A nanobody against a cyanobacterial DUF4258 protein

The surface this nanobody covers runs from a helix of the target, across neighbouring strands, to a proline-containing loop. It offers hydrophobic side chains, a tyrosine and scattered acidic groups. The target is a DUF4258 domain-containing protein from Cyanobacteriota.

Target sequence: MQVRNIDPAWIEATLTHPDRIQPNADSQGNTHYRKQIANFGDRWLRVIVNPTVDPQNVITLFFDRRLKS

Starting nanobody: DVQLVESGGGSVQAGGSLRLSCAASGRTSGLVEMAWFRQAPGKEREFVVAIHRRGGYPSYADSVKGRFTISVDNAKDTVYLQMNSLKPEDTAVYYCAAFVFDRSEVELIRYWGLGTQVTVSS

Here is the predicted structure of the unmutated complex.
């Protein structure tokens, strides 16, 4: 539910041009899209979607904890 | 808006193969994923497969793994579904779906094609 302070352009870039895609990331059919956001200290934005459900797809997103390259 | 055009449906005997295609057109700049769902008479629409517009690791429903293969031509925003080893249980209307991010509404919008009939006789 929380998208405050996350630029929609970052969400779009993460979804359309991700640096990493992890399909079937859990037993519920979620796909994780990740992109390193240069304009925000090279932090990794993670966007989670579920393509397997008929009702509206739910977007969950957050920045990953900072990790070594 | 995004328009989806399916093709390739038809009738085949059990054990046979069909190849479906779905082309997306219109405002596709926010296109994220394309998918196939299917609906048999009297049943709810069910997920079959999804793949990112740029290709990669597709997600298949368990009932079709090993028999169905999806591929993408991202230059044309078109997906193909190769359906092998078809069973009578695969009989359904197959719907293409596109998942498009709308930056202004900050939401993922799903568009549907009109569907193409696949009939598998025993």
């Amino acid at each position: 539910m929380q998208v405050r302070n996350i630029d929609p352009a970052w969400i779009e870039a993460t979804l359309t041009h991700p640096d990493r895609i992890q399909p079937n990331a859990d037993s519920q059919g979620n796909t994780h899209y990740r992109k390193q956001i240069a304009n925000f200290g090279d932090r990794w934005l993670r966007v989670i979607v579920n393509p397997t459900v008929d009702p509206q797809n739910v977007i969950t997103l957050f920045f990953d904890r900072r990790l070594k390259s | 808006d995004v328009q989806l055009v399916e093709s390739g449906g038809g009738s085949v005997q059990a054990g046979g193969s069909l190849r479906l295609s779905c082309a997306a057109s219109g405002r596709t700049s926010g296109l994220v994923e394309m998918a196939w769902f299917r609906q048999a008479p009297g049943k709810e629409r069910e997920f079959v497969v999804a793949i990112h517009r740029r290709g990669g690791y597709p997600s298949y429903a368990d009932s079709v793994k090993g028999r169905f293969t999806i591929s993408v031509d991202n230059a044309k925003d078109t997906v193909y579904l190769q359906m092998n080893s078809l069973k009578p249980e695969d009989t359904a209307v197959y719907y293409c779906a596109a998942f498009v991010f709308d930056r202004s509404e900050v939401e993922l919008i799903r568009y549907w094609g009109l569907g193409t009939q696949v009939t598998v006789s025993s």

Residues are numbered sequentially along each chain, not by an antibody scheme. All structures and binding changes here come from computer prediction rather than laboratory measurement. Each swap is in the nanobody, and each trial is compared with the current lead, initially the starting design.

1. What happens with asparagine in place of Val32, arginine in place of Ser59 and asparagine in place of Arg103? Val32 touches target Leu15, Ser59 hydrogen-bonds to target Asn24, and Arg103 lies against target Pro8 and Ala9, pairing with Glu12. The variant comes out far behind in the prediction, with no reliable placement. Shortening residue 103 and making residue 32 polar may loosen the hold on the helix.

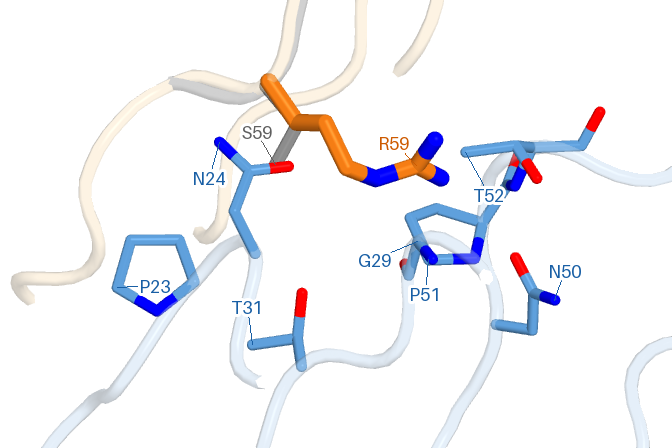
Arginine (orange) in place of Ser59 (gray), overlaid on the earlier pose near target Asn24 and Pro51 (blue). Here and below, any dashes link polar atoms that lie close in one sampled model; some don't hold up in repeat predictions, and the text doesn't count them.

2. How about leucine in place of Val32, valine in place of Arg54 and methionine in place of Phe101? The originals touch, respectively, target Leu15, target His17, and a patch of target Ile11, Glu12, Leu15 and Ile59. The result is far inferior by the score, and its position is uncertain. Flexible methionine may cover that patch less well than a flat ring.

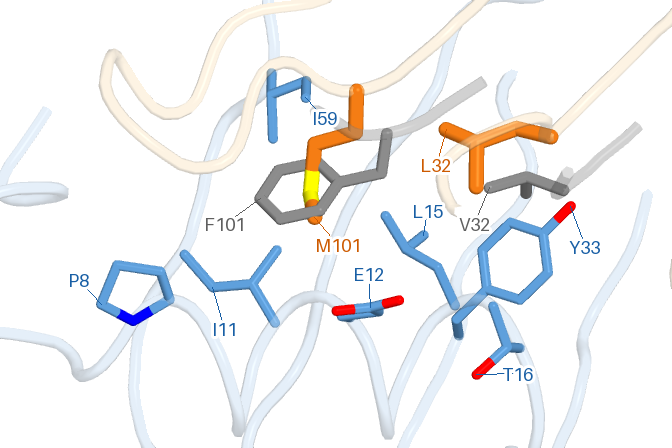
Methionine at 101 and leucine at 32, near target Ile11, Leu15 and Ile59.

3. Does anything change with methionine in place of Glu33, threonine in place of Tyr57 and arginine in place of Glu107? Glu33 hydrogen-bonds to target Tyr33 and touches Pro51; Tyr57 meets target Pro23; Glu107 grazes target Ile59. The swaps are predicted to be tolerated, leaving the lead unchanged. Packing persists while the hydrogen bonds from Glu33 and Ser59 disappear, suggesting neither is essential.

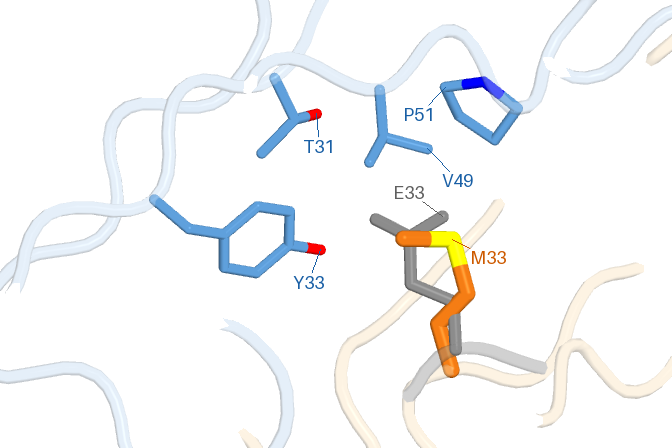
Methionine at 33, beside target Tyr33 and Pro51.

4. What of tyrosine in place of Leu31, asparagine in place of Tyr57 and leucine in place of Phe101? Leu31 brushes target Thr16, Tyr57 touches target Pro23, and Phe101 covers the target's hydrophobic patch. These swaps are predicted to destabilize the complex severely, and no dependable pose emerges. Losing ring 101 is again a suspect, though it is not tested alone.

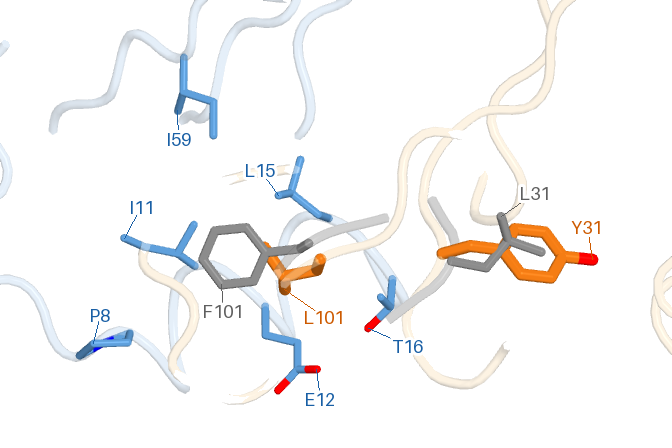
Leucine at 101 and tyrosine at 31, overlaid on the earlier pose near target Leu15 and Thr16.

5. What follows from threonine in place of Gly30, proline in place of Gly55 and asparagine in place of Leu108? Gly30 skims target Glu12 and Thr16, Gly55 has no steady partner, and Leu108 rests on target Val49, Asn57 and Ile59. The set is predicted to be very damaging, with the docking unresolved. An amide probably suits that greasy site poorly, and proline may distort CDR2.

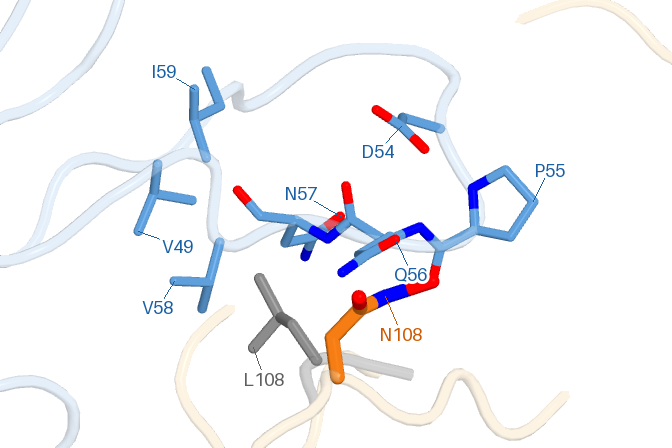
Asparagine at 108, near target Val49, Asn57 and Ile59.

6. How do aspartate in place of Glu33, leucine in place of Phe101 and lysine in place of Arg110 fare? Glu33 bonds to target Tyr33 and Phe101 covers the patch, while Arg110 binds the backbone of target Val53 and forms a salt bridge with Asp54. The variant is inferior by the score and cannot be placed confidently. Lysine keeps the charge but may lack the forked geometry to serve both partners.

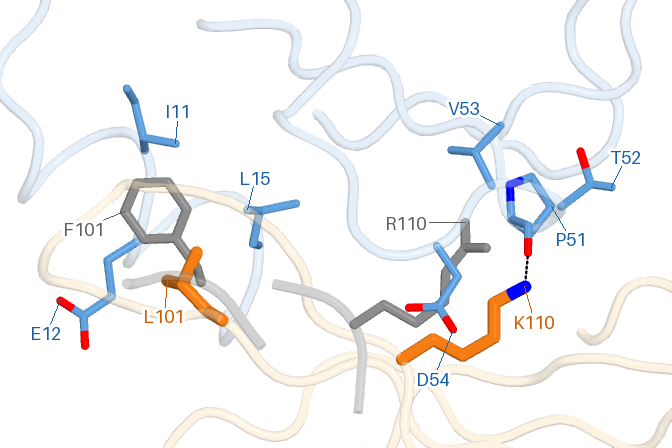
Lysine at 110 and leucine at 101, near target Asp54 and Leu15.

7. And tryptophan in place of Phe99, again with leucine in place of Phe101 and lysine in place of Arg110? Phe99 touches target Pro51 and Asn57; the others hold the target's patch and Asp54. This comes out far behind in the prediction, without a trustworthy pose. Tryptophan may crowd the loop, compounding the two repeated swaps.

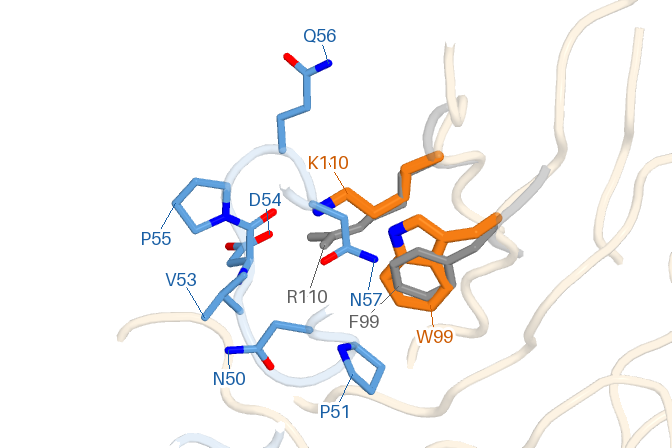
Lysine at 110 and tryptophan at 99, overlaid on the earlier pose near target Pro51 and Asp54.

8. Where do tyrosine in place of Glu33, phenylalanine in place of Tyr57 and methionine in place of Glu107 leave us? The originals meet target Tyr33 and Pro51, Pro23 and, faintly, Ile59. The prediction is about level, so the lead stays. The new tyrosine lies against target Val49 and Pro51, and phenylalanine keeps target Pro23. These positions appear to accept varied chemistry.

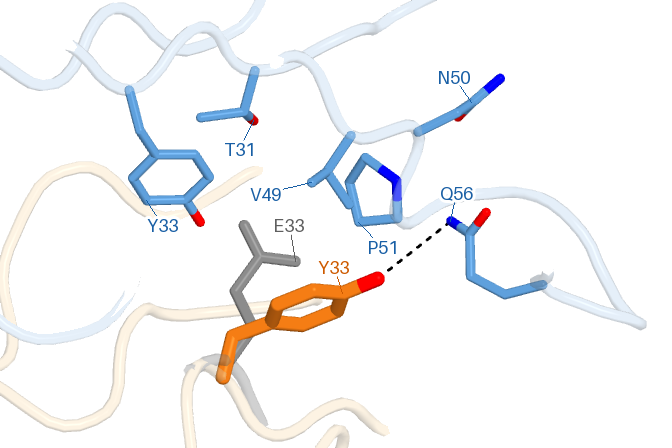
Tyrosine at 33, beside target Val49 and Pro51.

9. What about leucine in place of Glu33, threonine in place of His52 and isoleucine in place of Arg103? Glu33 and Arg103 engage target Tyr33 and Glu12. His52 hydrogen-bonds to the backbone of target Leu15, amid Thr16, Pro18, Ile21 and Tyr33. A large destabilization is predicted, with no convincing arrangement. Threonine is probably too short to fill the histidine's niche.

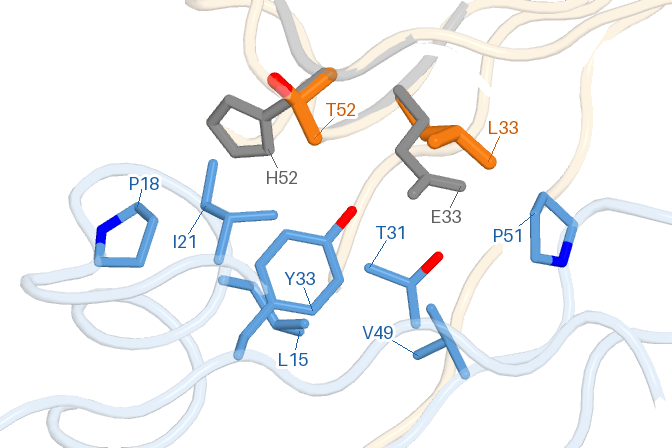
Threonine at 52 and leucine at 33, overlaid on the earlier pose near target Leu15 and Tyr33.

10. What comes of methionine in place of Glu33, serine in place of Glu107 and threonine in place of Ile109? Glu33 bonds to target Tyr33, Glu107 grazes target Ile59, and Ile109 has no lasting contact. The combination is predicted to be tolerated but is not kept. Methionine touches target Tyr33 and Pro51, serine reaches target Asn57, and binder Val106 leaves target Pro8. Small gains and losses may cancel.

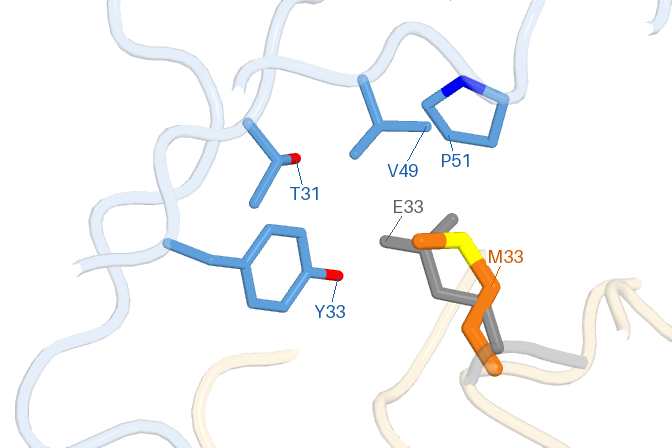
Methionine at 33, with target Tyr33, Val49 and Pro51.

11. What do asparagine in place of Gly30, arginine in place of Gly55 and threonine in place of Tyr57 do? Gly30 skims the target helix, Gly55 has no regular partner, and Tyr57 touches target Pro23. The variant comes out ahead in the prediction and becomes the current lead. Asn30 hydrogen-bonds to target Glu12, and Thr57 touches target Ile21 and Pro23. Arg55 bonds to the backbone of target Pro18 and Asp19 while lying along Pro18 and Ile21. Side chains where glycine had none plausibly widen the interface.

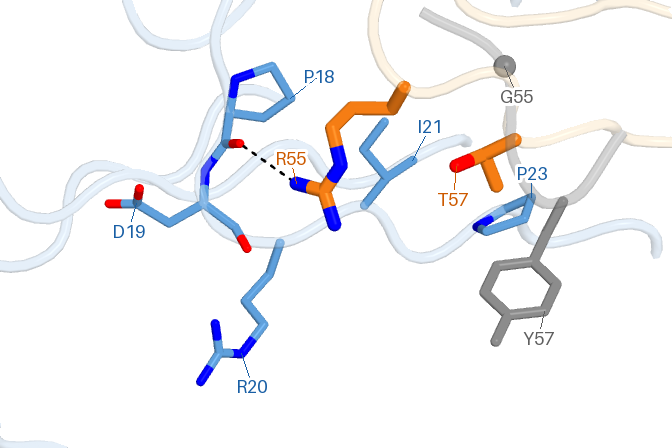
Arginine at 55 and threonine at 57, beside target Pro18, Asp19, Ile21 and Pro23.

12. How does this lead respond to methionine in place of His52, isoleucine in place of Thr57 and lysine in place of Arg103? The originals engage the target's Leu15 backbone, Ile21 and Pro23, and Glu12, respectively. The response is far inferior by the score, and the pose is doubtful. Methionine cannot make histidine's side-chain hydrogen bond, which may contribute.

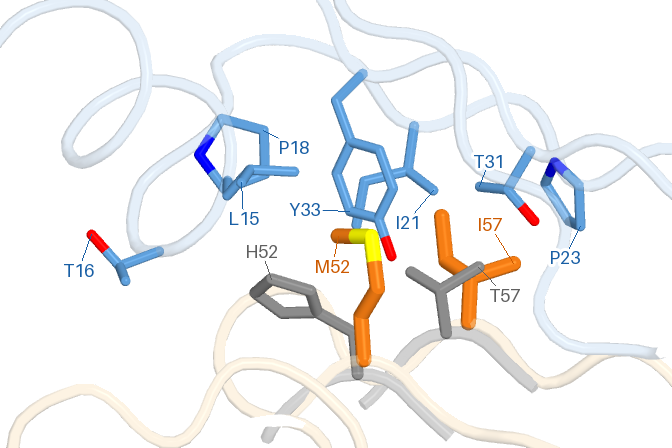
Methionine at 52 and isoleucine at 57, overlaid on the earlier pose near target Leu15 and Ile21.

13. What happens with leucine in place of Phe99, tyrosine in place of Arg103 and arginine in place of Glu105? Phe99 touches target Pro51, Arg103 meets target Pro8, Ala9 and Glu12, and Glu105 has no steady contact. The swaps are predicted to stabilize the complex, and all enter the current lead. Tyr103 covers the same helix residues without a salt bridge, suggesting that broad packing can replace charge pairing. Leu99 and Leu108 reach target Gln56, and Arg110 trades a bond to target Asn57 for one to the Pro51 backbone. Arg105 finds no partner.

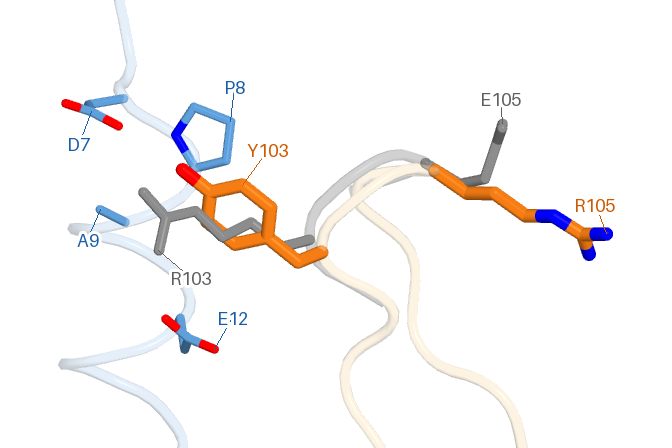
Tyrosine at 103 and arginine at 105, near target Pro8, Ala9 and Glu12.

14. What of alanine in place of Thr57, alanine in place of Tyr103 and serine in place of Arg110? These touch the target at Ile21 and Pro23, along the helix, and at Pro51, Val53 and Asp54. The trio is predicted to be highly damaging. Ala57 keeps its partners, but Ala103 only brushes the helix and Ser110 merely grazes target Gln56. Both probably fall short of their sites.

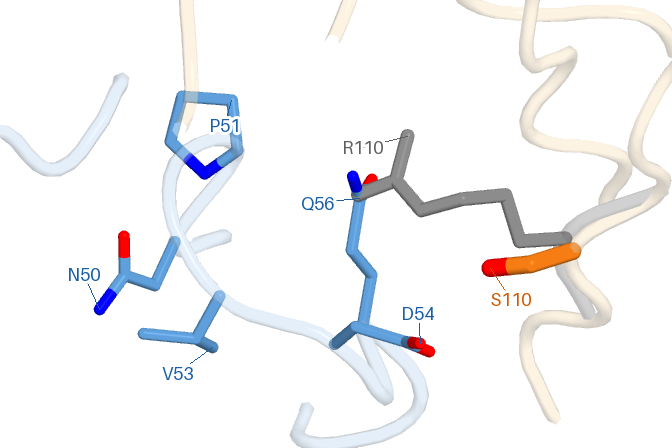
Serine at 110, near target Pro51, Val53 and Asp54.

15. Do tryptophan in place of Arg53, leucine in place of Glu107 and threonine in place of Ile109 matter? Among the originals, only Glu107 even grazes the target, at Ile59. They are predicted to be advantageous, and the current lead takes all three. The new residues add no steady contacts. Binder Arg54 gains target Thr16, while Asn30 and Tyr103 lose target Glu12, so the contacts do not explain the improvement.

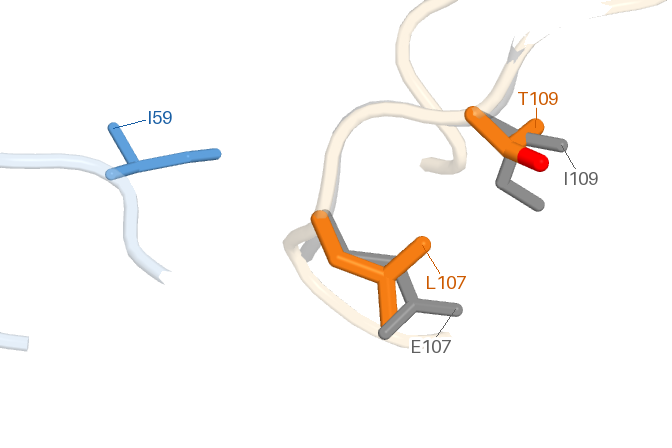
Leucine at 107 and threonine at 109, with target Ile59.

16. How do isoleucine in place of Val32, threonine in place of Arg55 and isoleucine in place of Leu99 compare? Val32 touches target Leu15 and Tyr33, Arg55 bonds to the target backbone, and Leu99 meets target Gln56. They come out far behind in the prediction. Ile32 keeps its contacts, but Thr55 retains only target Pro18 and Ile99 loses its partner. Lost reach at 55 and altered branching at 99 are plausible causes.

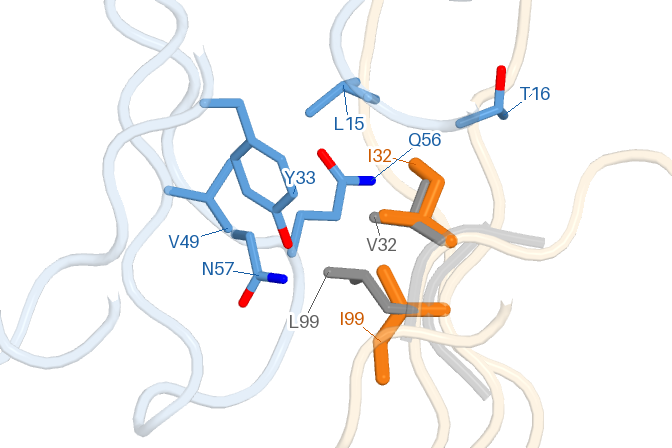
Isoleucines at 32 and 99, near target Leu15, Tyr33 and Gln56.

17. What follows from asparagine in place of Ala50, serine in place of Leu108 and tryptophan in place of Arg110? Ala50 skims target Pro51, Leu108 rests on target Val49, Gln56 and Ile59, and Arg110 grips the target loop. The design is far inferior by the score, with no reliable pose. Removing both hydrophobic bulk and a salt bridge probably undermines CDR3's hold.

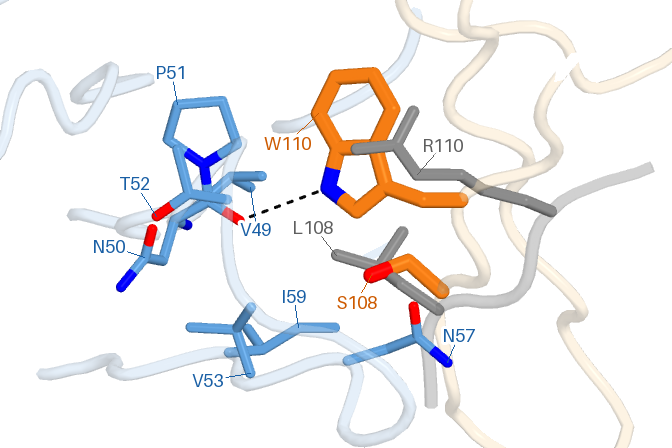
Tryptophan at 110 and serine at 108, near target Val49, Pro51 and Ile59.

The best design overall is that of trial 15, which also carries the swaps of trials 11 and 13. It is far superior to the start by the score, with a confidently predicted interface.

Final nanobody: DVQLVESGGGSVQAGGSLRLSCAASGRTSNLVEMAWFRQAPGKEREFVVAIHWRRGTPSYADSVKGRFTISVDNAKDTVYLQMNSLKPEDTAVYYCAALVFDYSRVLLTRYWGLGTQVTVSS

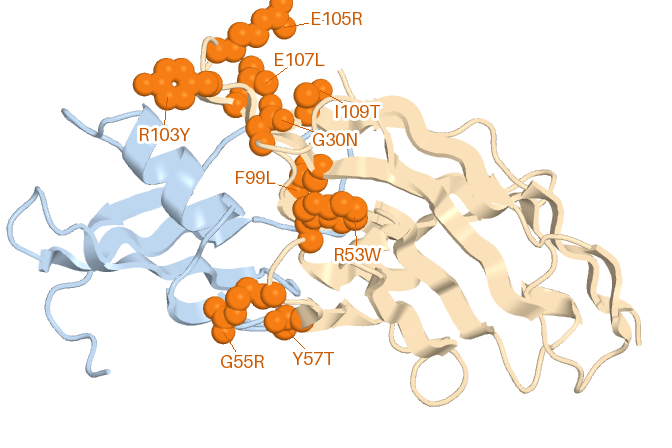
The final complex, with the target pale blue, the binder pale orange and changed side chains as orange spheres.

What does this target want from a binder? On its helix, the predictions favor aromatic rings: binder Phe101 over target Ile11, Leu15 and Ile59, and binder Tyr103 over target Pro8 and Ala9. They favor hydrogen bonds to the target backbone, from His52 to Leu15 and from Arg55 to Pro18 and Asp19. Around the target loop, they favor hydrophobic Leu108 on Val49 and Ile59, Leu99 against Gln56, and Arg110 joining backbone bonds to a salt bridge with Asp54. Binder Phe37, Phe47 and Trp112 also cover this loop, though none is varied.

Binder positions 33, 57 and 107 appear permissive. The predictions argue against replacing His52, Phe101 or Arg110, shortening residues 55 or 103, and putting polar groups at 108. Because the swaps always come in groups, each of these preferences remains an inference.